User: How can an antibody grip a surface where exposed hydrophobic side chains lie among arginines and acidic residues? My target is an ArnR1-like winged helix-turn-helix domain-containing protein from Aeropyrum.

Target: MARELENCMHVLRVVSILDGERMETIVNAAPAFGIGRGDINDCLGLLAASGLIRLCKGRVRITWSGREKLQRLLEGKLAPKGNSSRSST

Starting Fv: VH: QVQLVQSGAEVKKPGASVKVSCKASGYDLNFQVIHWVRQAPGQGLEWIGKIVWGIGITHFNQKFEDRATLTVDRSTSTVYMELSSLRSEDTAVYYCAKQGIFGLKYWGQGTTVTVSS VL: DIQMTQSPSSLSASVGDRVTITCRTSGNIDGELAWYQQKPGKAPKLLIYNAKSLEDAVPSRFSGSGSGTDYTLTISSLQPEDFATYYCQHYYSIKWTFGGGTKVEIK

Predicted starting complex, target first:
């Protein structure tokens, strides 16, 4: 459960960017974020069960627990994401 | 060092349009959310709308849906807000702001738009 | 759409006073509320997020509280640099809304 949830953190970030969008919109945008459509559906279910997102009337919202989780992940990194994430730049 | 730099002040006549730019530097705008907020003289903050960079999803305050347009120019890392059919009550300072994990953390310096005959 | 009612619209206070500003929402926003400070000629500055969490470098005399539809910003001992206008704002729904603002003036 915890290891599977950690594998979905990139989806949690997408939900925070597209907060309040219809689920269809988020799923259709998944390829633009480099995420397979099947993977995003599985992660949305797990994130909801974990209280990090909420599903309401076809829309997807990040919860404040989800935002705190993202904040802790960012606090664990000192460099911009990408190829230089291990450097001081 | 996220920095949002807006275009200069504009003076417009009623019925015209204005296009305010917001250039980002020190950060890649891909998959970021940029908001637009205005403030009329002596008045409060009013949310205009937002755009998700990279995929172009937009949402607007219903008040502005018929007159406001948000666009991006990837080559210059710039977001544009255009407001058409201007009225004197559109006289305001217009801000762009970048959405953080919580609320609006980074703000442009503001652009004064004056609508007068 | 969720409406926000901020009160009072203005207040006069002296340095050292305890200042309390309220924000009420038309629907439950589950603590997804921010407070901003704005000084004349400047862009707003984020003070508090998630109703009660202080942004970095914000003095501890600022605090936020509340839940559901009722939220409060408190300045425990007003300082000269705190004379400004304060706004609440929710990010609970896809469309965002600011409160009407509270101007804190020197008495």
């Amino acid at each position: 459960m915890a290891r599977e949830l950690e594998n979905c953190m990139h989806v949690l970030r997408v939900v925070s960017i597209l907060d309040g969008e219809r689920m269809e919109t988020i799923v259709n945008a998944a390829p633009a974020f480099g995420i397979g459509r099947g993977d995003i559906n599985d992660c949305l279910g797990l994130l909801a069960a974990s209280g990090l997102i909420r599903l309401c009337k076809g829309r997807v919202r990040i919860t404040w627990s989800g935002r705190e989780k993202l904040q802790r992940l960012l606090e664990g990194k000192l460099a911009p994401k990408g190829n230089s994430s291990r450097s001081s730049t | 060092q996220v920095q949002l730099v807006q275009s200069g002040a504009e003076v417009k006549k009623p019925g015209a349009s204005v296009k305010v730019s917001c250039k980002a530097s020190g950060y890649d705008l891909n998959f970021q959310v940029i908001h637009w907020v205005r403030q009329a003289p002596g008045q409060g903050l009013e949310w205009i709308g937002k755009i998700v960079w990279g995929i172009g999803i937009t949402h607007f305050n219903q008040k502005f849906e018929d007159r406001a347009t948000l666009t991006v120019d990837r080559s210059t890392s710039t977001v544009y807000m255009e407001l058409s059919s201007l009225r004197s009550e559109d006289t305001a300072v217009y801000y762009c702001a970048k959405q953080g994990i919580f609320g609006l953390k980074y703000w442009g310096q503001g652009t004064t738009v004056t609508v007068s005959s | 759409d969720i409406q926000m009612t901020q009160s009072p619209s203005s207040l006069s206070a002296s340095v050292g006073d305890r200042v309390t500003i309220t924000c009420r929402t038309s629907g439950n926003i589950d603590g997804e509320l921010a407070w901003y400070q704005q000084k004349p000629g400047k862009a707003p500055k984020l003070l508090i997020y998630n109703a009660k969490s202080l942004e970095d470098a914000v003095p501890s005399r600022f605090s936020g509280s509340g839940s559901g539809t009722d939220y409060t910003l408190t300045i425990s001992s007003l300082q000269p640099e705190d004379f400004a206008t304060y706004y609440c704002q929710h990010y609970y729904s896809i469309k965002w809304t600011f409160g009407g603002g509270t101007k804190v003036e020197i008495k």

Model: It has to cover nonpolar patches while satisfying the charged groups it shields from water. All structures and outcomes here are computed predictions, not measurements. HC and LC mark the binder's heavy and light chains, each numbered sequentially.

User: What is the net effect of HC Phe31Tyr on binding?

Model: Essentially none is predicted, so the starting design remains the current lead. Phenylalanine in this CDR-H1 position rests against target Ala32 and Phe33, whereas tyrosine only grazes Arg13 and Ile17. LC Tyr91 also loses its backbone hydrogen bond to target Arg61, at no evident cost.

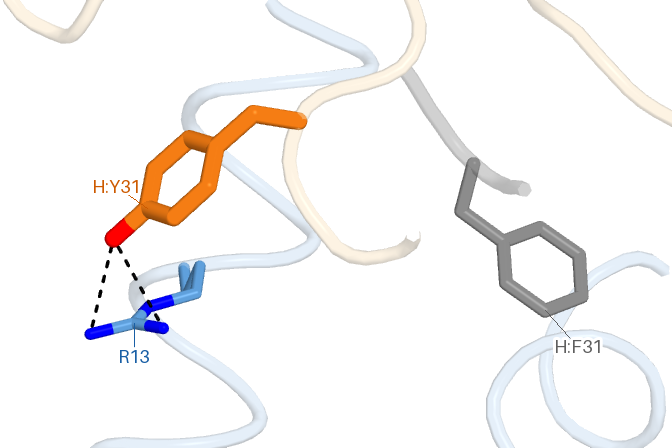
HC Phe31Tyr near target Arg13, with the old side chain overlaid in gray, the new one orange and the target blue. In every panel, a dashed line is a polar contact in that particular model; the text goes by what most predictions agree on, which may be fewer bonds.

User: Would LC Ile94Val bind more weakly than the current lead, or more strongly?

Model: Probably neither; predicted binding is roughly equal, and isoleucine stays. One carbon shorter, this CDR-L3 residue shifts from target Glu21 to neighboring Gly20, and the LC Tyr91 bond to target Arg61 again disappears. Either branched side chain seems to suit this target loop.

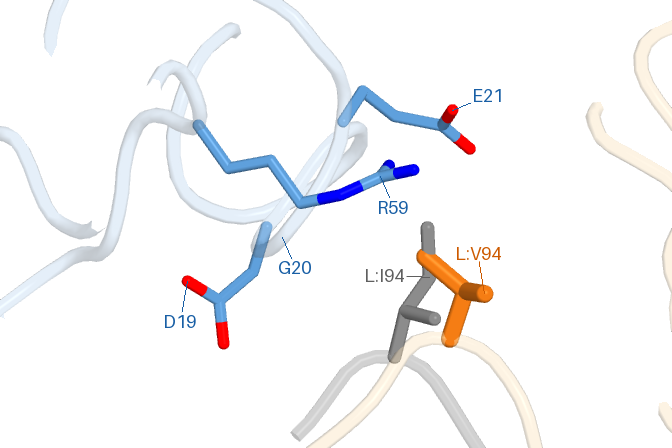
LC Ile94Val beside target Asp19, Gly20, Glu21 and Arg59.

User: True or false: HC Phe31Trp with HC Ile101Thr would boost affinity.

Model: False; predicted affinity stays level, and neither is kept. Tryptophan retains target Phe33 and trades Ala32 for Arg13 and Val14. In CDR-H3, threonine preserves the backbone bond to target Arg67 and packing against Leu70 and Gln71. It loses Leu74 but hydrogen-bonds to Gln71, which may compensate.

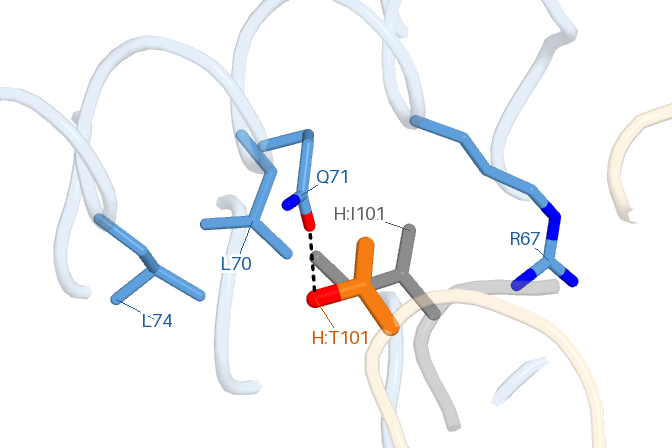
HC Ile101Thr among target Arg67, Leu70, Gln71 and Leu74.

User: I need a binder at least as good as the current lead. Does LC Glu32Gln clear that bar?

Model: Yes, it is predicted to surpass it, and becomes the current lead. This CDR-L1 glutamate forms salt bridges with target Arg61 and Arg67 but sits near the acidic Asp19. Glutamine gives up the bridges, lies against Arg67, and hydrogen-bonds to it and to the Ile62 backbone. LC Asn50 also gains bonds to target Trp64 and Glu68, while the LC Tyr91 backbone switches from target Arg61 to Arg67. The neutral amide plausibly relieves repulsion and supplies a donor that a carboxylate lacks.

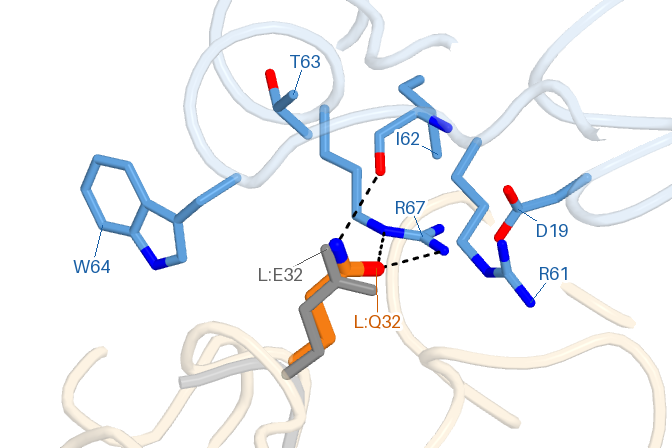
LC Glu32Gln with target Asp19, Arg61, Ile62 and Arg67.

User: Predict the consequence of HC Phe31Tyr plus HC Ile57Asn for target engagement.

Model: No change is expected, so both are dropped. This time tyrosine keeps the packing against target Ala32 and Phe33 and bonds to the Ala32 backbone. In CDR-H2, asparagine turns a glancing contact with target Glu21 into a hydrogen bond, but HC Ile55 leaves target Phe33. The new bonds may merely replace bonds to water.

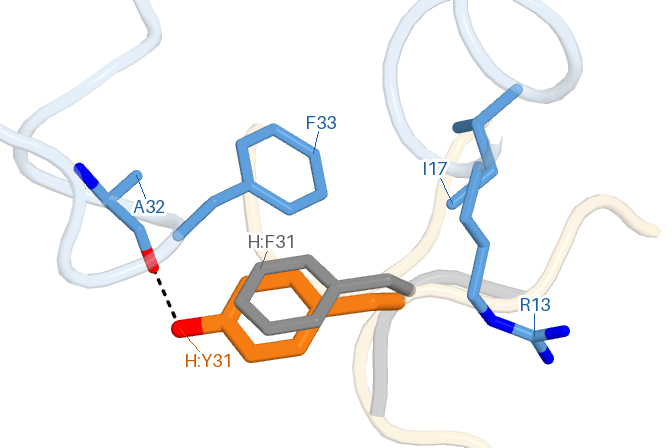
HC Phe31Tyr with target Arg13, Ile17, Ala32 and Phe33.

User: What does HC Tyr106Val do to binding overall?

Model: A net gain is predicted, and valine is carried forward. The CDR-H3 tyrosine leans on Ser88 near the target's C-terminus, while valine has no stable target contact. HC Val33 regains packing against target Ile17, so the benefit may be indirect; the local contacts do not explain it.

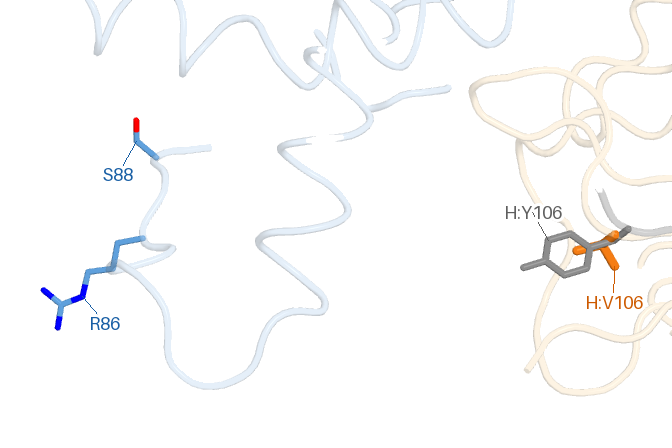
HC Tyr106Val near target Arg86 and Ser88.

User: Is HC His59Ser weaker or stronger than the current lead?

Model: Much weaker, by prediction, so histidine stays. Its ring, in CDR-H2, both presses against target Glu21 and hydrogen-bonds to it. Serine hardly reaches that glutamate, suggesting that a polar group here needs sufficient length. HC Val52 also slips from target Leu18 to Ile17.

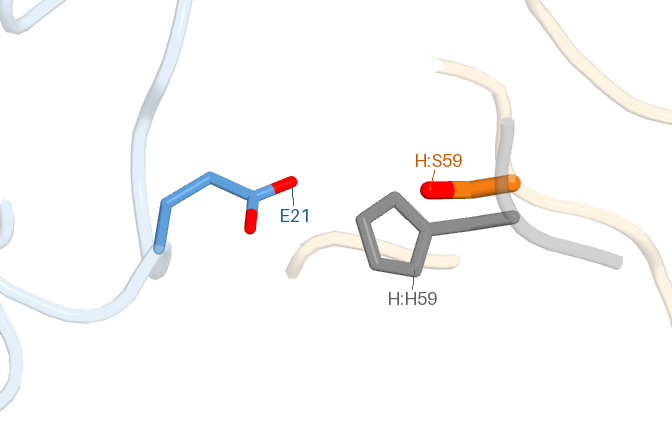
HC His59Ser beside target Glu21.

User: True or false: HC Ile101Gln would raise affinity.

Model: False; computed affinity falls sharply, and the change is rejected. Glutamine keeps the backbone bond to target Arg67 and contact with Leu70, but loses isoleucine's packing against Arg67 and Gln71. A flexible polar chain probably fits this helix face poorly compared with a compact, branched one.

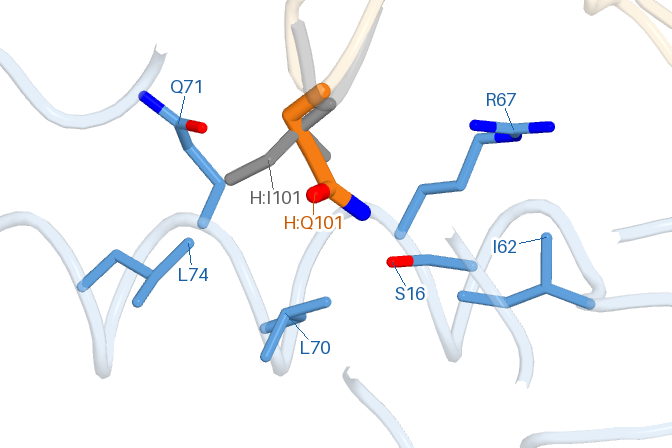
HC Ile101Gln with target Arg67, Leu70, Gln71 and Leu74.

User: Does LC Tyr91Trp at least match the current lead?

Model: No, it is predicted to fall far short, so tyrosine remains. Tryptophan still lies against target Arg67, but the backbone bond to it disappears. LC Gln32 loses its bonds to target Ile62 and Arg67, and HC Gln99 its bond to the target Ser16 backbone. The larger ring seems to disturb a whole polar network.

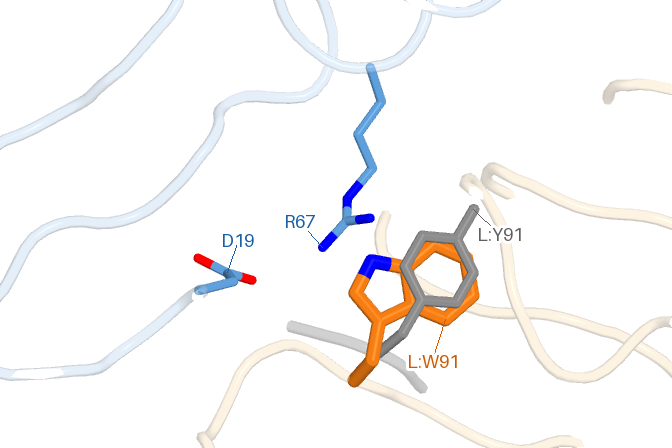
LC Tyr91Trp beside target Asp19 and Arg67.

User: How would LC Asn50Lys affect target engagement?

Model: Much weaker engagement is expected, and asparagine stays. In CDR-L2, lysine keeps contact with target Trp64, replaces a hydrogen bond to Glu68 with a salt bridge, and bonds to Gln71. However, LC Gln32 and HC Gln99 lose their bonds to the target backbone, and LC Ile94 leaves target Glu21. Accommodating the long side chain may cost more elsewhere than it earns locally.

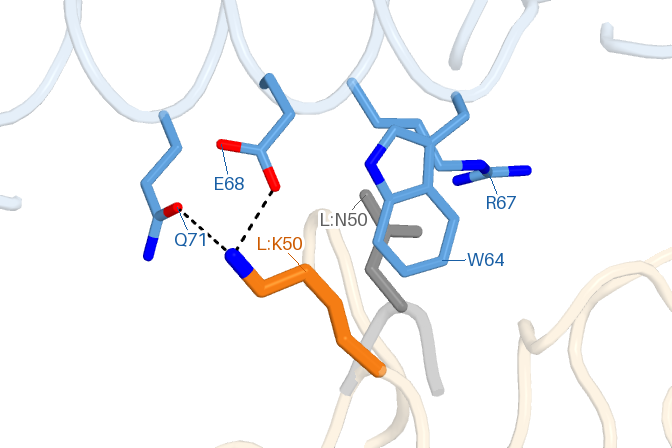
LC Asn50Lys among target Trp64, Arg67, Glu68 and Gln71.

User: What is the net effect of HC Ile101Met?

Model: A large predicted loss, so isoleucine is retained. Methionine holds the backbone bond and touches target Leu70 and Leu74, but gives up packing against Arg67 and Gln71. HC Gln99 also loses target Ser16. Hydrophobicity alone looks insufficient: isoleucine and threonine, tolerated in a paired change, both branch at the beta carbon and keep contact with target Gln71.

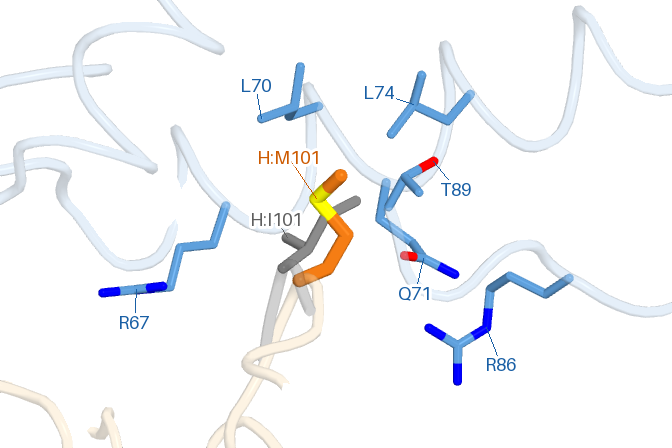
HC Ile101Met with target Arg67, Leu70, Gln71 and Leu74.

User: Would HC Val33Ala weaken binding or strengthen it?

Model: Weaken it, the prediction says, and valine stays. This CDR-H1 valine sits against target Ile17, whereas alanine makes no lasting contact. Removing two methyl groups likely leaves that hydrophobic spot uncovered.

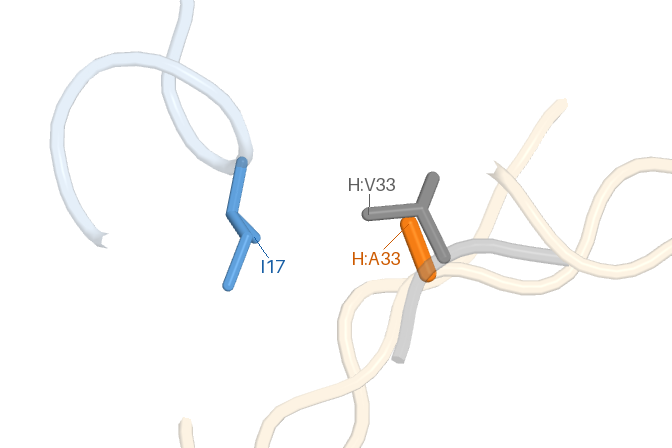
HC Val33Ala beside target Ile17.

User: True or false: HC Phe31Val with LC Tyr91Glu would improve affinity.

Model: False; predicted affinity drops steeply, and both are discarded. The round removes one ring from target Ala32 and Phe33 and another from Arg67. No reliable bound arrangement emerges, so the new contacts are unknown, and neither change can be blamed alone.

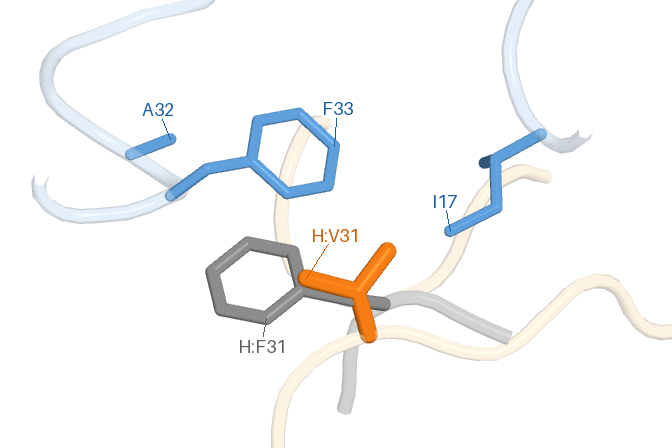
HC Phe31Val with target Ile17, Ala32 and Phe33.

User: Is LC Ser53Ala plus LC Tyr92Glu at least as good as the current lead?

Model: No, modelled binding is far poorer, and neither is adopted. Alanine loses serine's faint contact with target Glu68. Glutamate, like tyrosine, only skims target Asp19 and Arg61, while LC Gln32 loses its bond to target Ile62. Negative charge near that aspartate could be responsible, though the pair leaves this unresolved.

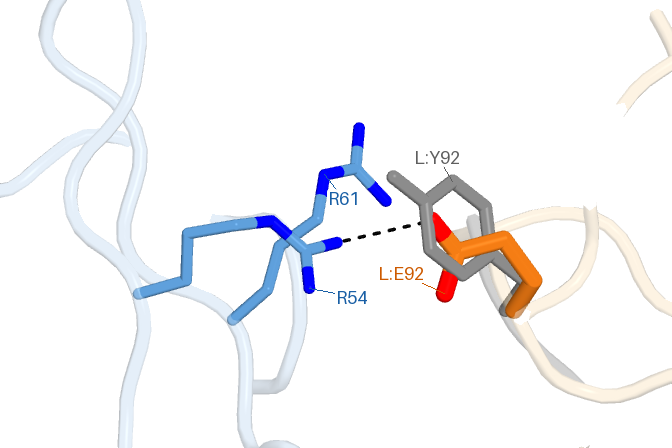
LC Tyr92Glu near target Arg54 and Arg61.

User: Predict what HC Gly54Leu with LC Asp30Glu does to engagement.

Model: Stronger engagement is expected, and both join the current lead. Where glycine has no steady contact, leucine in CDR-H2 covers target Ala32 and Phe33. HC Phe31 exchanges target Ala32 for Arg13 and Ile17, and HC Asp28 gains a salt bridge to that arginine. In CDR-L1, aspartate only brushes target Arg54 and Trp64, but the longer glutamate forms a salt bridge with Arg54. Added reach may help at both sites; their shares cannot be separated.

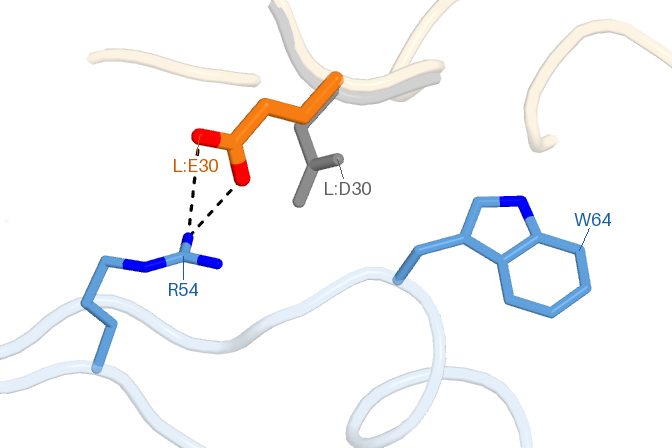
LC Asp30Glu with target Arg54 and Trp64.

User: On balance, what does HC Phe102Val do to binding?

Model: No net effect is predicted, so phenylalanine stays. Its CDR-H3 ring spans target Arg67, Glu68 and Gln71, while valine keeps only Arg67. LC Tyr49 and LC Ser53 pick up target Gln71 and Glu68 respectively, perhaps compensating, although LC Asp56 approaches the like-charged target Glu75.

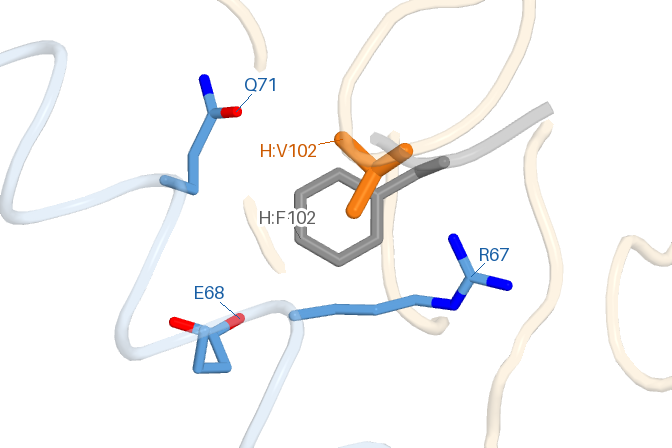
HC Phe102Val beside target Arg67, Glu68 and Gln71.

User: Would HC Leu54Ile with LC Tyr92Asn bind more weakly or more strongly?

Model: More weakly, by prediction, so neither is kept. Isoleucine holds target Phe33 but loses Ala32. Asparagine bonds to target Arg61 through both backbone and side chain, yet lacks tyrosine's packing there. Lost packing at either site could explain the decline.

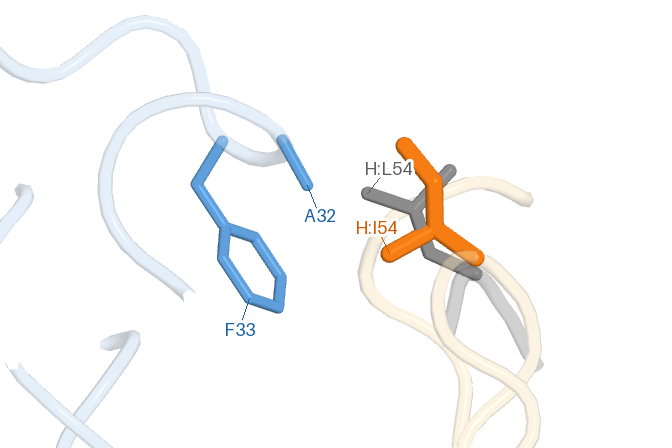
HC Leu54Ile beside target Ala32 and Phe33.

User: True or false: LC Tyr92Phe would increase affinity.

Model: False; computed affinity is about level, and tyrosine stays. Without the hydroxyl, the ring loses its hydrogen bond and close packing with target Arg61, merely grazing it and Asp19. Those interactions therefore appear dispensable.

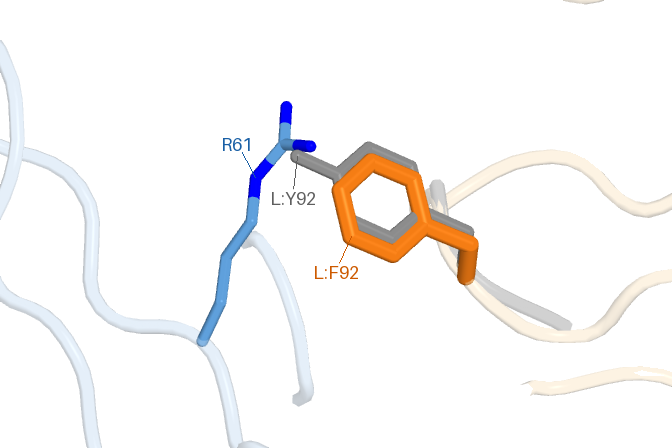
LC Tyr92Phe near target Arg61.

User: Which design comes out best overall?

Model: The one carrying HC Gly54Leu, HC Tyr106Val, LC Asp30Glu and LC Glu32Gln. It is predicted to bind far better than the start, with a confidently modelled interface.

Final Fv: VH: QVQLVQSGAEVKKPGASVKVSCKASGYDLNFQVIHWVRQAPGQGLEWIGKIVWLIGITHFNQKFEDRATLTVDRSTSTVYMELSSLRSEDTAVYYCAKQGIFGLKVWGQGTTVTVSS VL: DIQMTQSPSSLSASVGDRVTITCRTSGNIEGQLAWYQQKPGKAPKLLIYNAKSLEDAVPSRFSGSGSGTDYTLTISSLQPEDFATYYCQHYYSIKWTFGGGTKVEIK

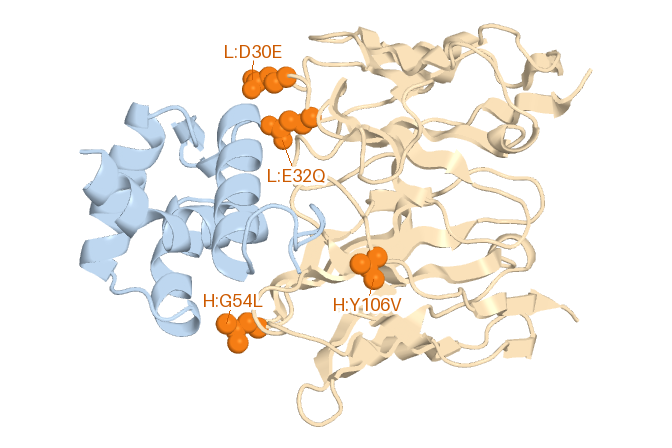
The final complex, with the target pale blue, the binder pale orange and the changed side chains as orange spheres.

User: What does this target want from a binder?

Model: The predictions favor hydrophobic cover over target Ile17, Leu18, Ala32 and Phe33, supplied by an aromatic at HC 31 and by HC Val33, Val52, Leu54 and Ile55. Along the target helix bearing Arg67 and Gln71, they favor beta-branched HC Ile101, while HC 102 tolerates a smaller side chain. At HC 106, valine is preferred to tyrosine.

Among polar contacts, they favor neutral LC Gln32 with LC Tyr91 around target Arg67, compact LC Asn50 by target Trp64, and HC His59 against target Glu21. Acidic LC Glu30 and HC Asp28 pair with target Arg54 and Arg13, though their individual value is untested.

They argue against negative charge near target Asp19, shrinking HC Val33 or HC His59, long flexible side chains at HC 101 or LC 50, and a larger ring at LC 91. An attractive new contact is a poor trade when it disrupts the hydrogen bonds to the target's backbone.